# Side-chain replacements in a minibinder against an ACT domain protein

The target is an ACT domain-containing protein from *Parapontixanthobacter aurantiacus*.

Target sequence: MIAEMAPVLSRTHYVFAETKDDRLLTRAFDQAFAVIREDEATTLVLPIVGAGKLGIDTKELVEFARIILSVHSDLEGVGLTAAVSTELARCGIACNVIAASRHDHIFVPACAAEEAVERLEQLAKDWGRD

Starting minibinder: SKKIPRKKRVVIVREKNGAWVNIALYIGGRWYSTTVFLKKDKFSLEAVEKIVELFAEEVEEYVREN

In silico complex, binder last:
Amino acid sequence: MIAEMAPVLSRTHYVFAETKDDRLLTRAFDQAFAVIREDEATTLVLPIVGAGKLGIDTKELVEFARIILSVHSDLEGVGLTAAVSTELARCGIACNVIAASRHDHIFVPACAAEEAVERLEQLAKDWGRD
Amino acid sequence: SKKIPRKKRVVIVREKNGAWVNIALYIGGRWYSTTVFLKKDKFSLEAVEKIVELFAEEVEEYVREN
């Protein structure tokens, strides 16, 4: 499970853009990786290029890289999510986890992406040992 | 007031053939959630809102009884 995780770094970078404008949501939906609707606002997880084309000001937004985990997300592996989150926290790397039907998706600041992948690859090696 | 705030979070993750919709409601001091898949030809924001309303009604009834 953890030992078989194969983190893959996507070339696409993302922003998490907040909006209260449902017309923007409608225009953005086909480009969004995910949409998070809450009582206060909607968060759009968008490729940064797509956000720019939609006229979203991304200058103040954190640019995220997406790391795709190969372990199937229908495995309710509390241990996997906890281990990944704990390891990145130890490294001082913020993360957002979005579980999908086939993969978990880990979003980290783009500036920390290579370190995050390295640490997750090492986690998989250490877990598989013995 | 002793009213416990009701909160809602809906996470929609797009796939090739539709979208996964996770609906989480904070009612009566607890979170309740459900997940559905909507095929591309059945998906709309209106459909999502209808499912949210139905789930909220079920949770509120459960909370009233407990």
């Amino acid at each position: 499970m953890i030992a078989e995780m194969a983190p893959v770094l996507s070339r696409t970078h993302y922003v998490f853009a907040e909006t209260k404008d449902d017309r923007l949501l409608t225009r953005a939906f086909d480009q969004a990786f995910a949409v998070i609707r809450e009582d206060e606002a909607t968060t759009l997880v968008l490729p940064i290029v797509g956000a720019g084309k939609l006229g979203i000001d991304t200058k103040e937004l954190v640019e995220f890289a997406r790391i795709i985990l190969s372990v199937h997300s229908d495995l309710e592996g509390v241990g996997l999510t906890a281990a990944v989150s704990t390891e990145l926290a130890r490294c001082g790397i913020a993360c957002n986890v979005i579980a999908a039907s086939r993969h978990d998706h880990i979003f980290v600041p783009a500036c920390a992406a290579e370190e995050a992948v390295e640490r997750l690859e090492q986690l998989a090696k250490d877990w598989g040992r013995d | 007031s002793k009213k416990i705030p009701r909160k809602k979070r809906v996470v929609i993750v797009r796939e090739k053939n539709g979208a996964w919709v996770n609906i989480a409601l904070y009612i009566g001091g607890r979170w309740y959630s459900t997940t559905v898949f909507l095929k591309k030809d059945k998906f709309s924001l209106e459909a999502v809102e209808k499912i949210v309303e139905l789930f909220a009604e079920e949770v509120e009834e459960y909370v009233r009884e407990n």

All structures and effects on binding described here are a model's predictions, plausible perhaps, but never measured.

## E15L+E49W

E15L+E49W ranks far worse than the starting design, our baseline. Binder Glu49, in the helix, forms a salt bridge with target Arg37 that tryptophan cannot make, while Glu15, in the binder's first strand, has no stable contact. The variant cannot be placed reliably on the target, so the missing charge pair is only a possible cause.

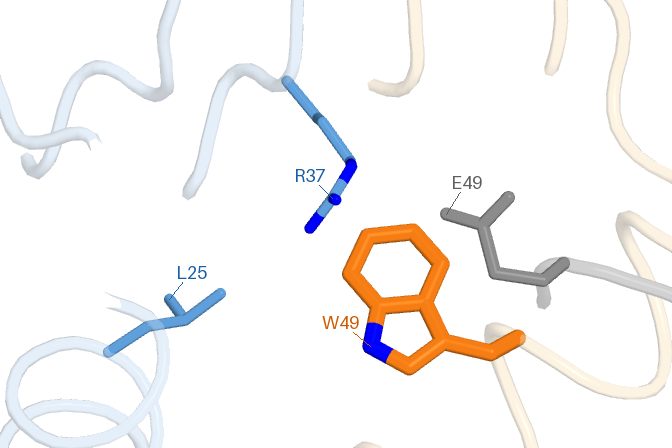
E49W beside target Leu25 and Arg37, with the old side chain gray, the new one orange and target residues blue. These views use one predicted model apiece and draw its polar contacts as dashes; only those that persist from model to model count as bonds in the text.

## V10L+E15L

V10L+E15L brings a large predicted loss. Binder Val10 forms a backbone hydrogen bond with target Arg37, which leucine could in principle keep, yet no dependable binding mode emerges. Both variants so far share E15L, making it suspect without isolating it.

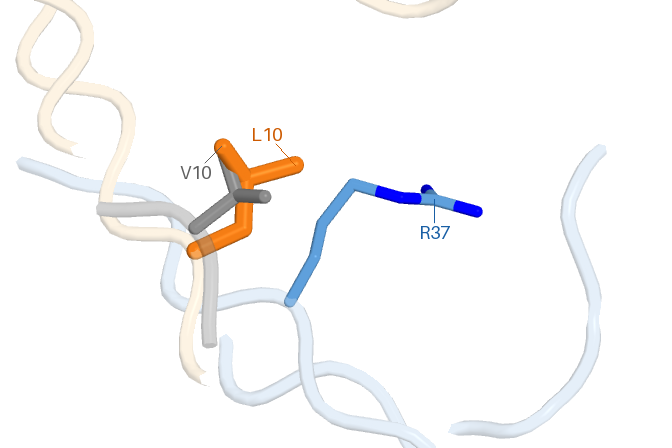
V10L near target Arg37, with the variant overlaid on the baseline pose.

## R14M+E15N+F43K

With R14M+E15N+F43K, computed binding goes down. Binder Arg14 hydrogen-bonds to the backbone of target Phe29, Asp30 and Ala32, and Phe43, in a binder loop, rests against Phe29. The new placement is uncertain, but methionine cannot donate those bonds, and lysine would bring charge to a nonpolar contact.

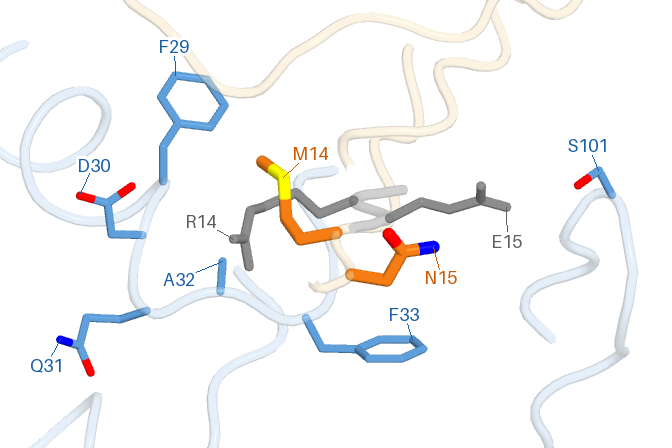
R14M and E15N with target Phe29 through Phe33 and Ser101.

## K7A+E49L

K7A+E49L is predicted to impair binding. The binder's loop residue Lys7 only grazes target Asp39, so losing the salt bridge to target Arg37 seems the likelier cause, though there is no trustworthy pose to check.

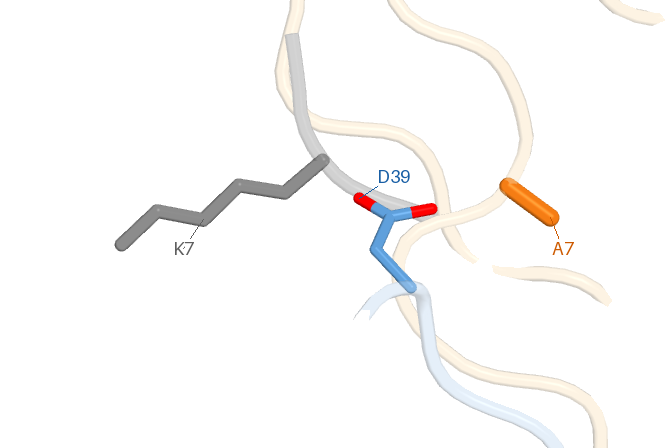
K7A near target Asp39, with the variant superimposed on the baseline pose.

## R14K+F43V

R14K+F43V gives a large predicted gain and becomes the baseline. Binder Lys14 still hydrogen-bonds to the backbone of target Phe29 and Ala32, and lies against Phe29 and Phe33, where arginine lay against Phe29 and Asp30. The smaller binder Val43 keeps the Phe29 contact, while binder Trp20 loses its hydrogen bond to target Ser101. Lysine may suit this site by offering an amine to backbone carbonyls and a flexible hydrocarbon stem to the aromatic residues, but either replacement could drive the gain.

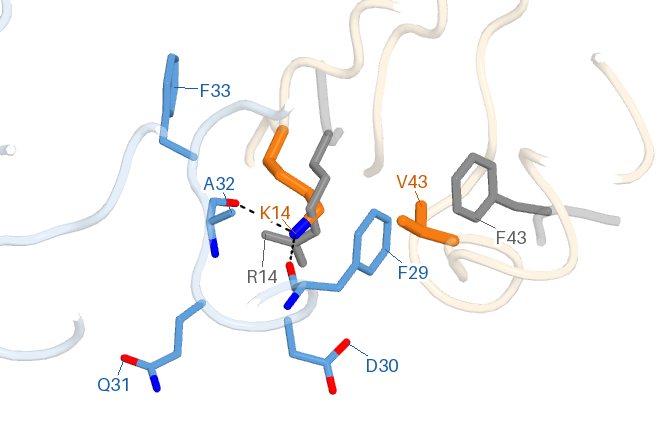
R14K and F43V with target Phe29 through Phe33.

## S44N+L45F

The S44N+L45F variant ranks worse. Binder loop position 44 only brushes target Phe29 with either side chain. In the binder's helix, Phe45 retains leucine's contacts with target Leu25 and Phe29 and adds Arg37. The contacts do not explain the loss.

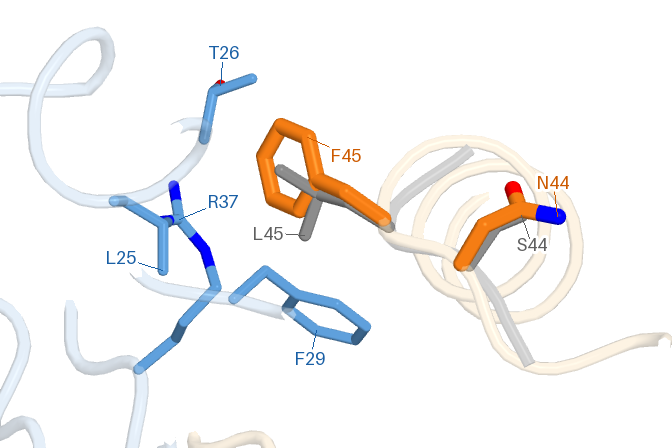
S44N and L45F with target Leu25, Thr26, Phe29 and Arg37.

## V10I+K14M

Computed binding drops with V10I+K14M. Both binder positions keep their backbone pairing, and Met14 sits against target Phe29, Ala32 and Phe33. However, lysine's side-chain hydrogen bonds disappear, suggesting that nonpolar contact alone is insufficient here. A new salt bridge between binder Lys8 and target Asp39 does not rescue the variant.

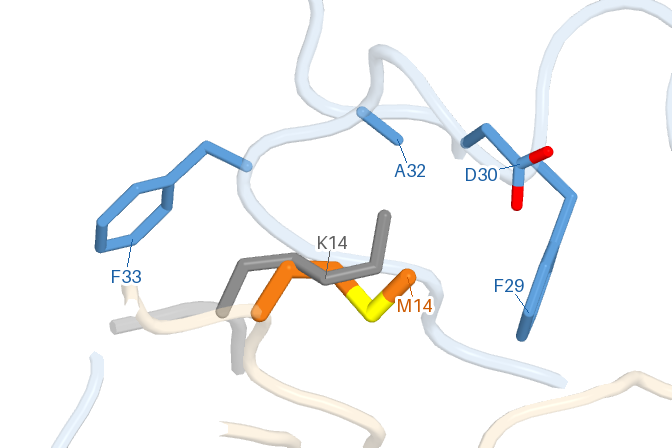
K14M with target Phe29, Asp30, Ala32 and Phe33.

## W20D+N22Q+I51A

W20D+N22Q+I51A is predicted to improve binding and is carried forward as the baseline. In the binder's second strand, Trp20 simply leans on target Ser101, whereas Asp20 hydrogen-bonds to both its backbone and side chain. Binder Gln22, longer than asparagine, reaches the backbone of target Ala99 with a new hydrogen bond. Binder helix position 51 has no lasting contact either way.

Binder Val13 also gains contact with target Ile98 and Ala100, and binder Glu15 with Ala100. Trading bulk for polar groups may let this target loop settle closer, although no replacement is tested alone.

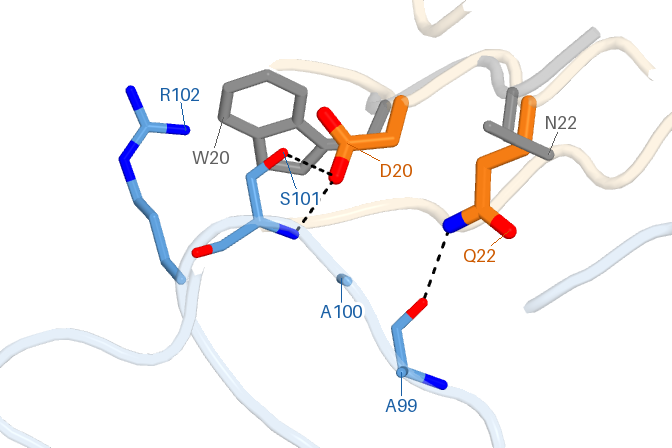
W20D and N22Q with target Ala99 through Arg102.

## I12L+D20Y

A large predicted loss follows I12L+D20Y. Binder Leu12 keeps the backbone pairing and touches target Phe29, but loses isoleucine's packing against Val35, so the position of the branch may matter. Binder Tyr20 exchanges the hydrogen bonds to target Ser101 for packing and a bond to Arg102. Binder Val13 and Glu15 both lose target Ala100, perhaps because the ring holds the loop away.

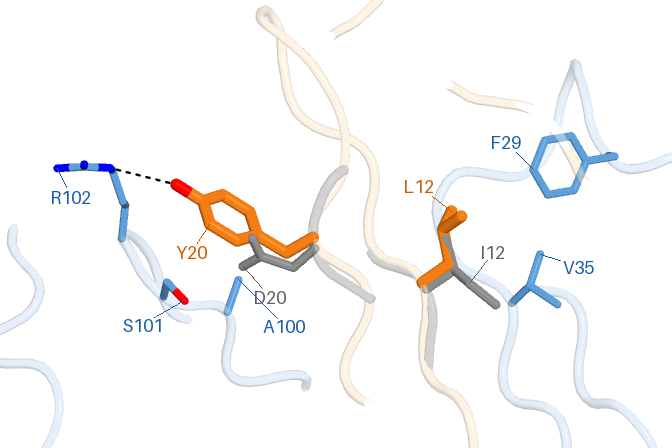
I12L and D20Y with target Phe29, Val35 and Ala100 through Arg102.

## V11E+K14R

V11E+K14R lowers computed binding. Binder Glu11 still contacts target Ile36, but sets a charge beside a hydrophobic side chain. Binder Arg14 lies against target Asp30 instead of Phe29 and Phe33, and lacks the bond to the Asp30 backbone that lysine makes in this baseline. Either change could be costly.

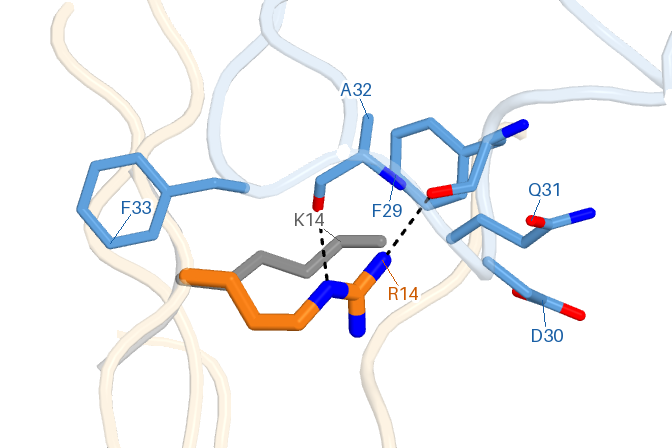
K14R with target Phe29 through Phe33.

## I12Y+D20M+E49Q

I12Y+D20M+E49Q ranks far worse. Binder Tyr12 adds contact with target Ala34, but binder Met20 offers only packing in place of aspartate's hydrogen bonds to target Ser101. Neutral Gln49 gives up the salt bridge to target Arg37, and binder Lys14 loses its bond to target Phe29. New contacts elsewhere, including bonds from binder Glu15 to Ser101, apparently fail to compensate.

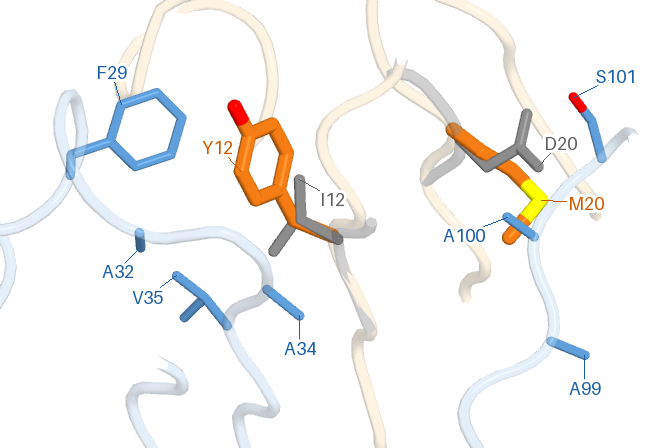
I12Y and D20M with target Phe29, Ala34, Val35 and Ala99 through Ser101.

## I12W+V13S

Computed binding falls sharply with I12W+V13S. In the baseline, binder Ile12 meets target Phe29 and Val35, while binder Val13 meets target Phe33, Ile98 and Ala100. Tryptophan may be too large for the first patch and serine too polar for the second, but the variant has no reliable pose to confirm this.

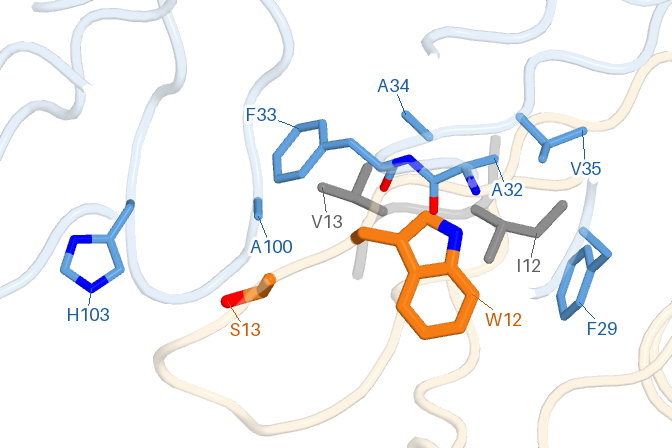
I12W and V13S overlaid on the baseline pose, near target Phe29, Phe33, Val35 and Ala100.

## Q22E+L45F

Q22E+L45F produces a predicted loss. Binder Glu22 loses the bond to the target's Ala99 backbone, plausibly because glutamate lacks glutamine's hydrogen-bond donor. Binder Phe45 gains target Arg37 but gives up Thr26, which leucine touches in this baseline. L45F again accompanies a loss, though never on its own.

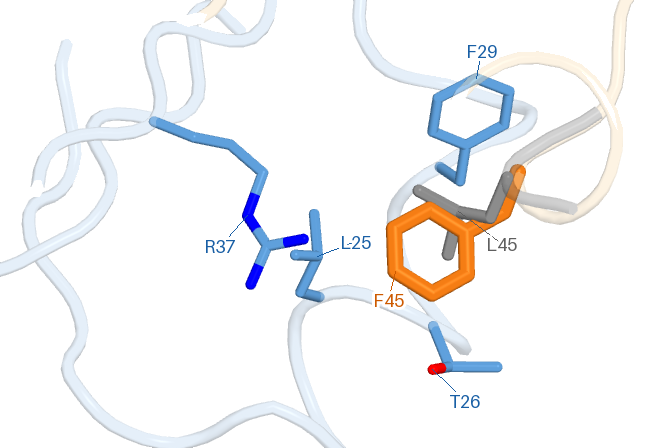
L45F with target Leu25, Thr26, Phe29 and Arg37.

## K14R+D20W+E49D

Together, K14R+D20W+E49D are predicted to impair binding. Binder Asp49 preserves the salt bridge to target Arg37, and binder Arg14 adds one to target Asp30 while leaving the aromatic contacts. Binder Trp20 loses the bonds to target Ser101, and the binder's first strand loses contacts with target Ala100 and His105. The extra charge pair seems not to repay these losses.

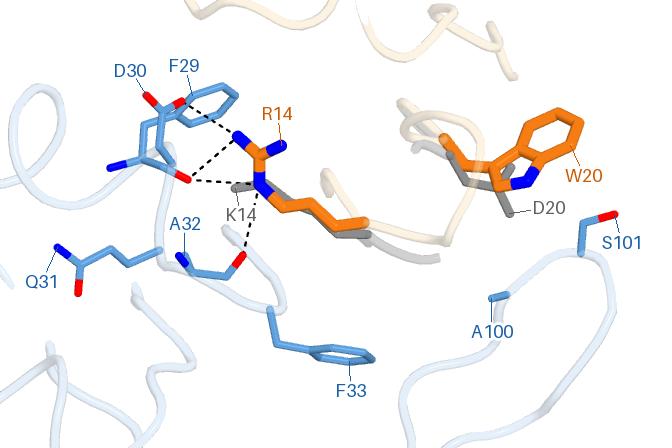
K14R and D20W with target Phe29 through Phe33, Ala100 and Ser101.

## R6E+S44T

R6E+S44T leaves computed binding essentially unchanged, and the baseline stays. Before and after, binder loop positions 6 and 44 merely skim target Asp39 and Phe29, respectively. Such peripheral placement probably explains why even a charge reversal is tolerated.

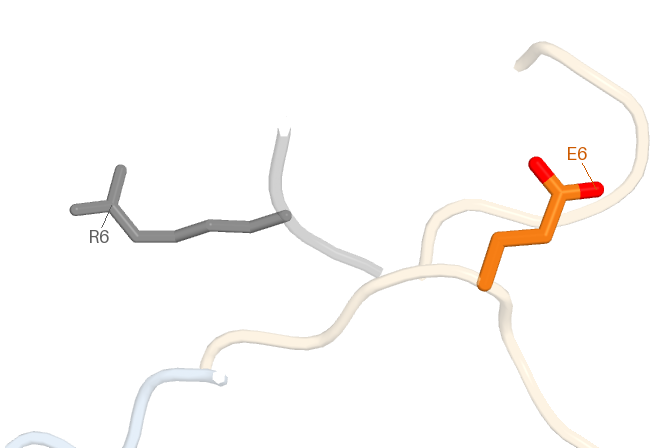
R6E, with the old binder overlaid on the new pose and no target residue near enough to draw.

## R9N+T35L

The R9N+T35L variant ranks worse. Binder Arg9 lies along target Glu38 and forms a salt bridge with it, whereas the short, neutral asparagine hardly reaches it. Position 35, in the binder's third strand, stays at the fringe of target Ser101, so the lost charge pair is the likelier explanation.

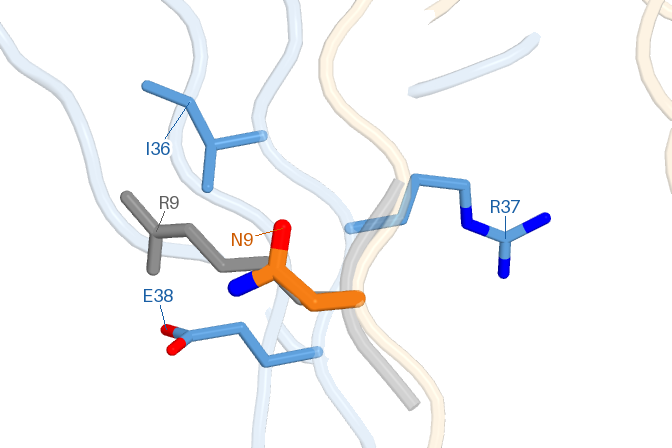
R9N with target Ile36, Arg37 and Glu38.

## K7N+I12W+V13L

K7N+I12W+V13L leads to a large predicted loss. Binder Lys7 is peripheral, but Ile12 and Val13 sit against hydrophobic target residues, where larger side chains could disrupt strand pairing. This remains a guess because, as with the earlier I12W variant, the model finds no convincing placement.

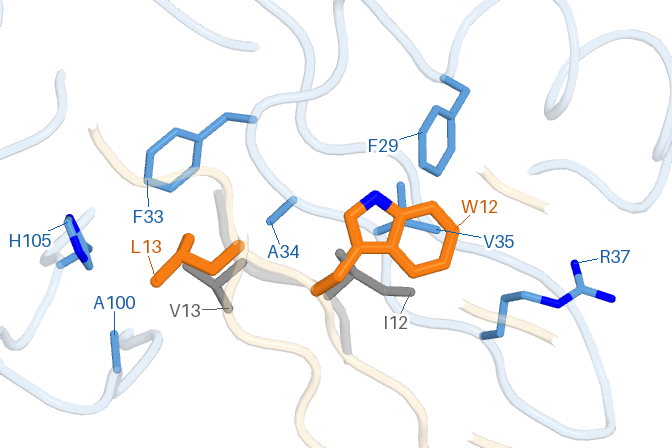
I12W and V13L near target Phe29, Phe33, Val35 and Ala100.

## The resulting design

The best design carries R14K+W20D+N22Q+F43V+I51A. It ranks far better than the start and has a confidently predicted interface.

Final sequence: SKKIPRKKRVVIVKEKNGADVQIALYIGGRWYSTTVFLKKDKVSLEAVEKAVELFAEEVEEYVREN

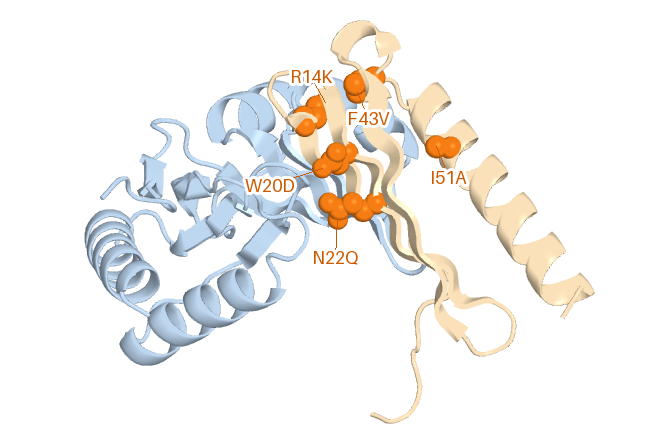
The whole complex, with the target pale blue, the binder pale orange and side chains that differ from the start as orange spheres.

## What this target wants from a binder

The predictions favor a first strand whose backbone pairs through positions 10, 12 and 14 with target Arg37, Val35 and Phe33. Its preferred side chains are compact, branched and hydrophobic at Val11, Ile12 and Val13, followed by Lys14, which combines hydrogen bonds to the target backbone with aromatic contacts.

On the second strand, they favor a small acceptor, Asp20, for target Ser101 and an amide, Gln22, for target Ala99. Nonpolar binder Val43 and Leu45 cover target Phe29, binder Arg9 and Glu49 pair with target Glu38 and Arg37, and binder Glu15 hydrogen-bonds to target His105.

Because replacements always come in combination, each preference is an inference. Still, the predictions argue against aromatic bulk at binder positions 12, 20 and 45, against replacing Lys14 or Glu15, and against removing the charges at 9 and 49.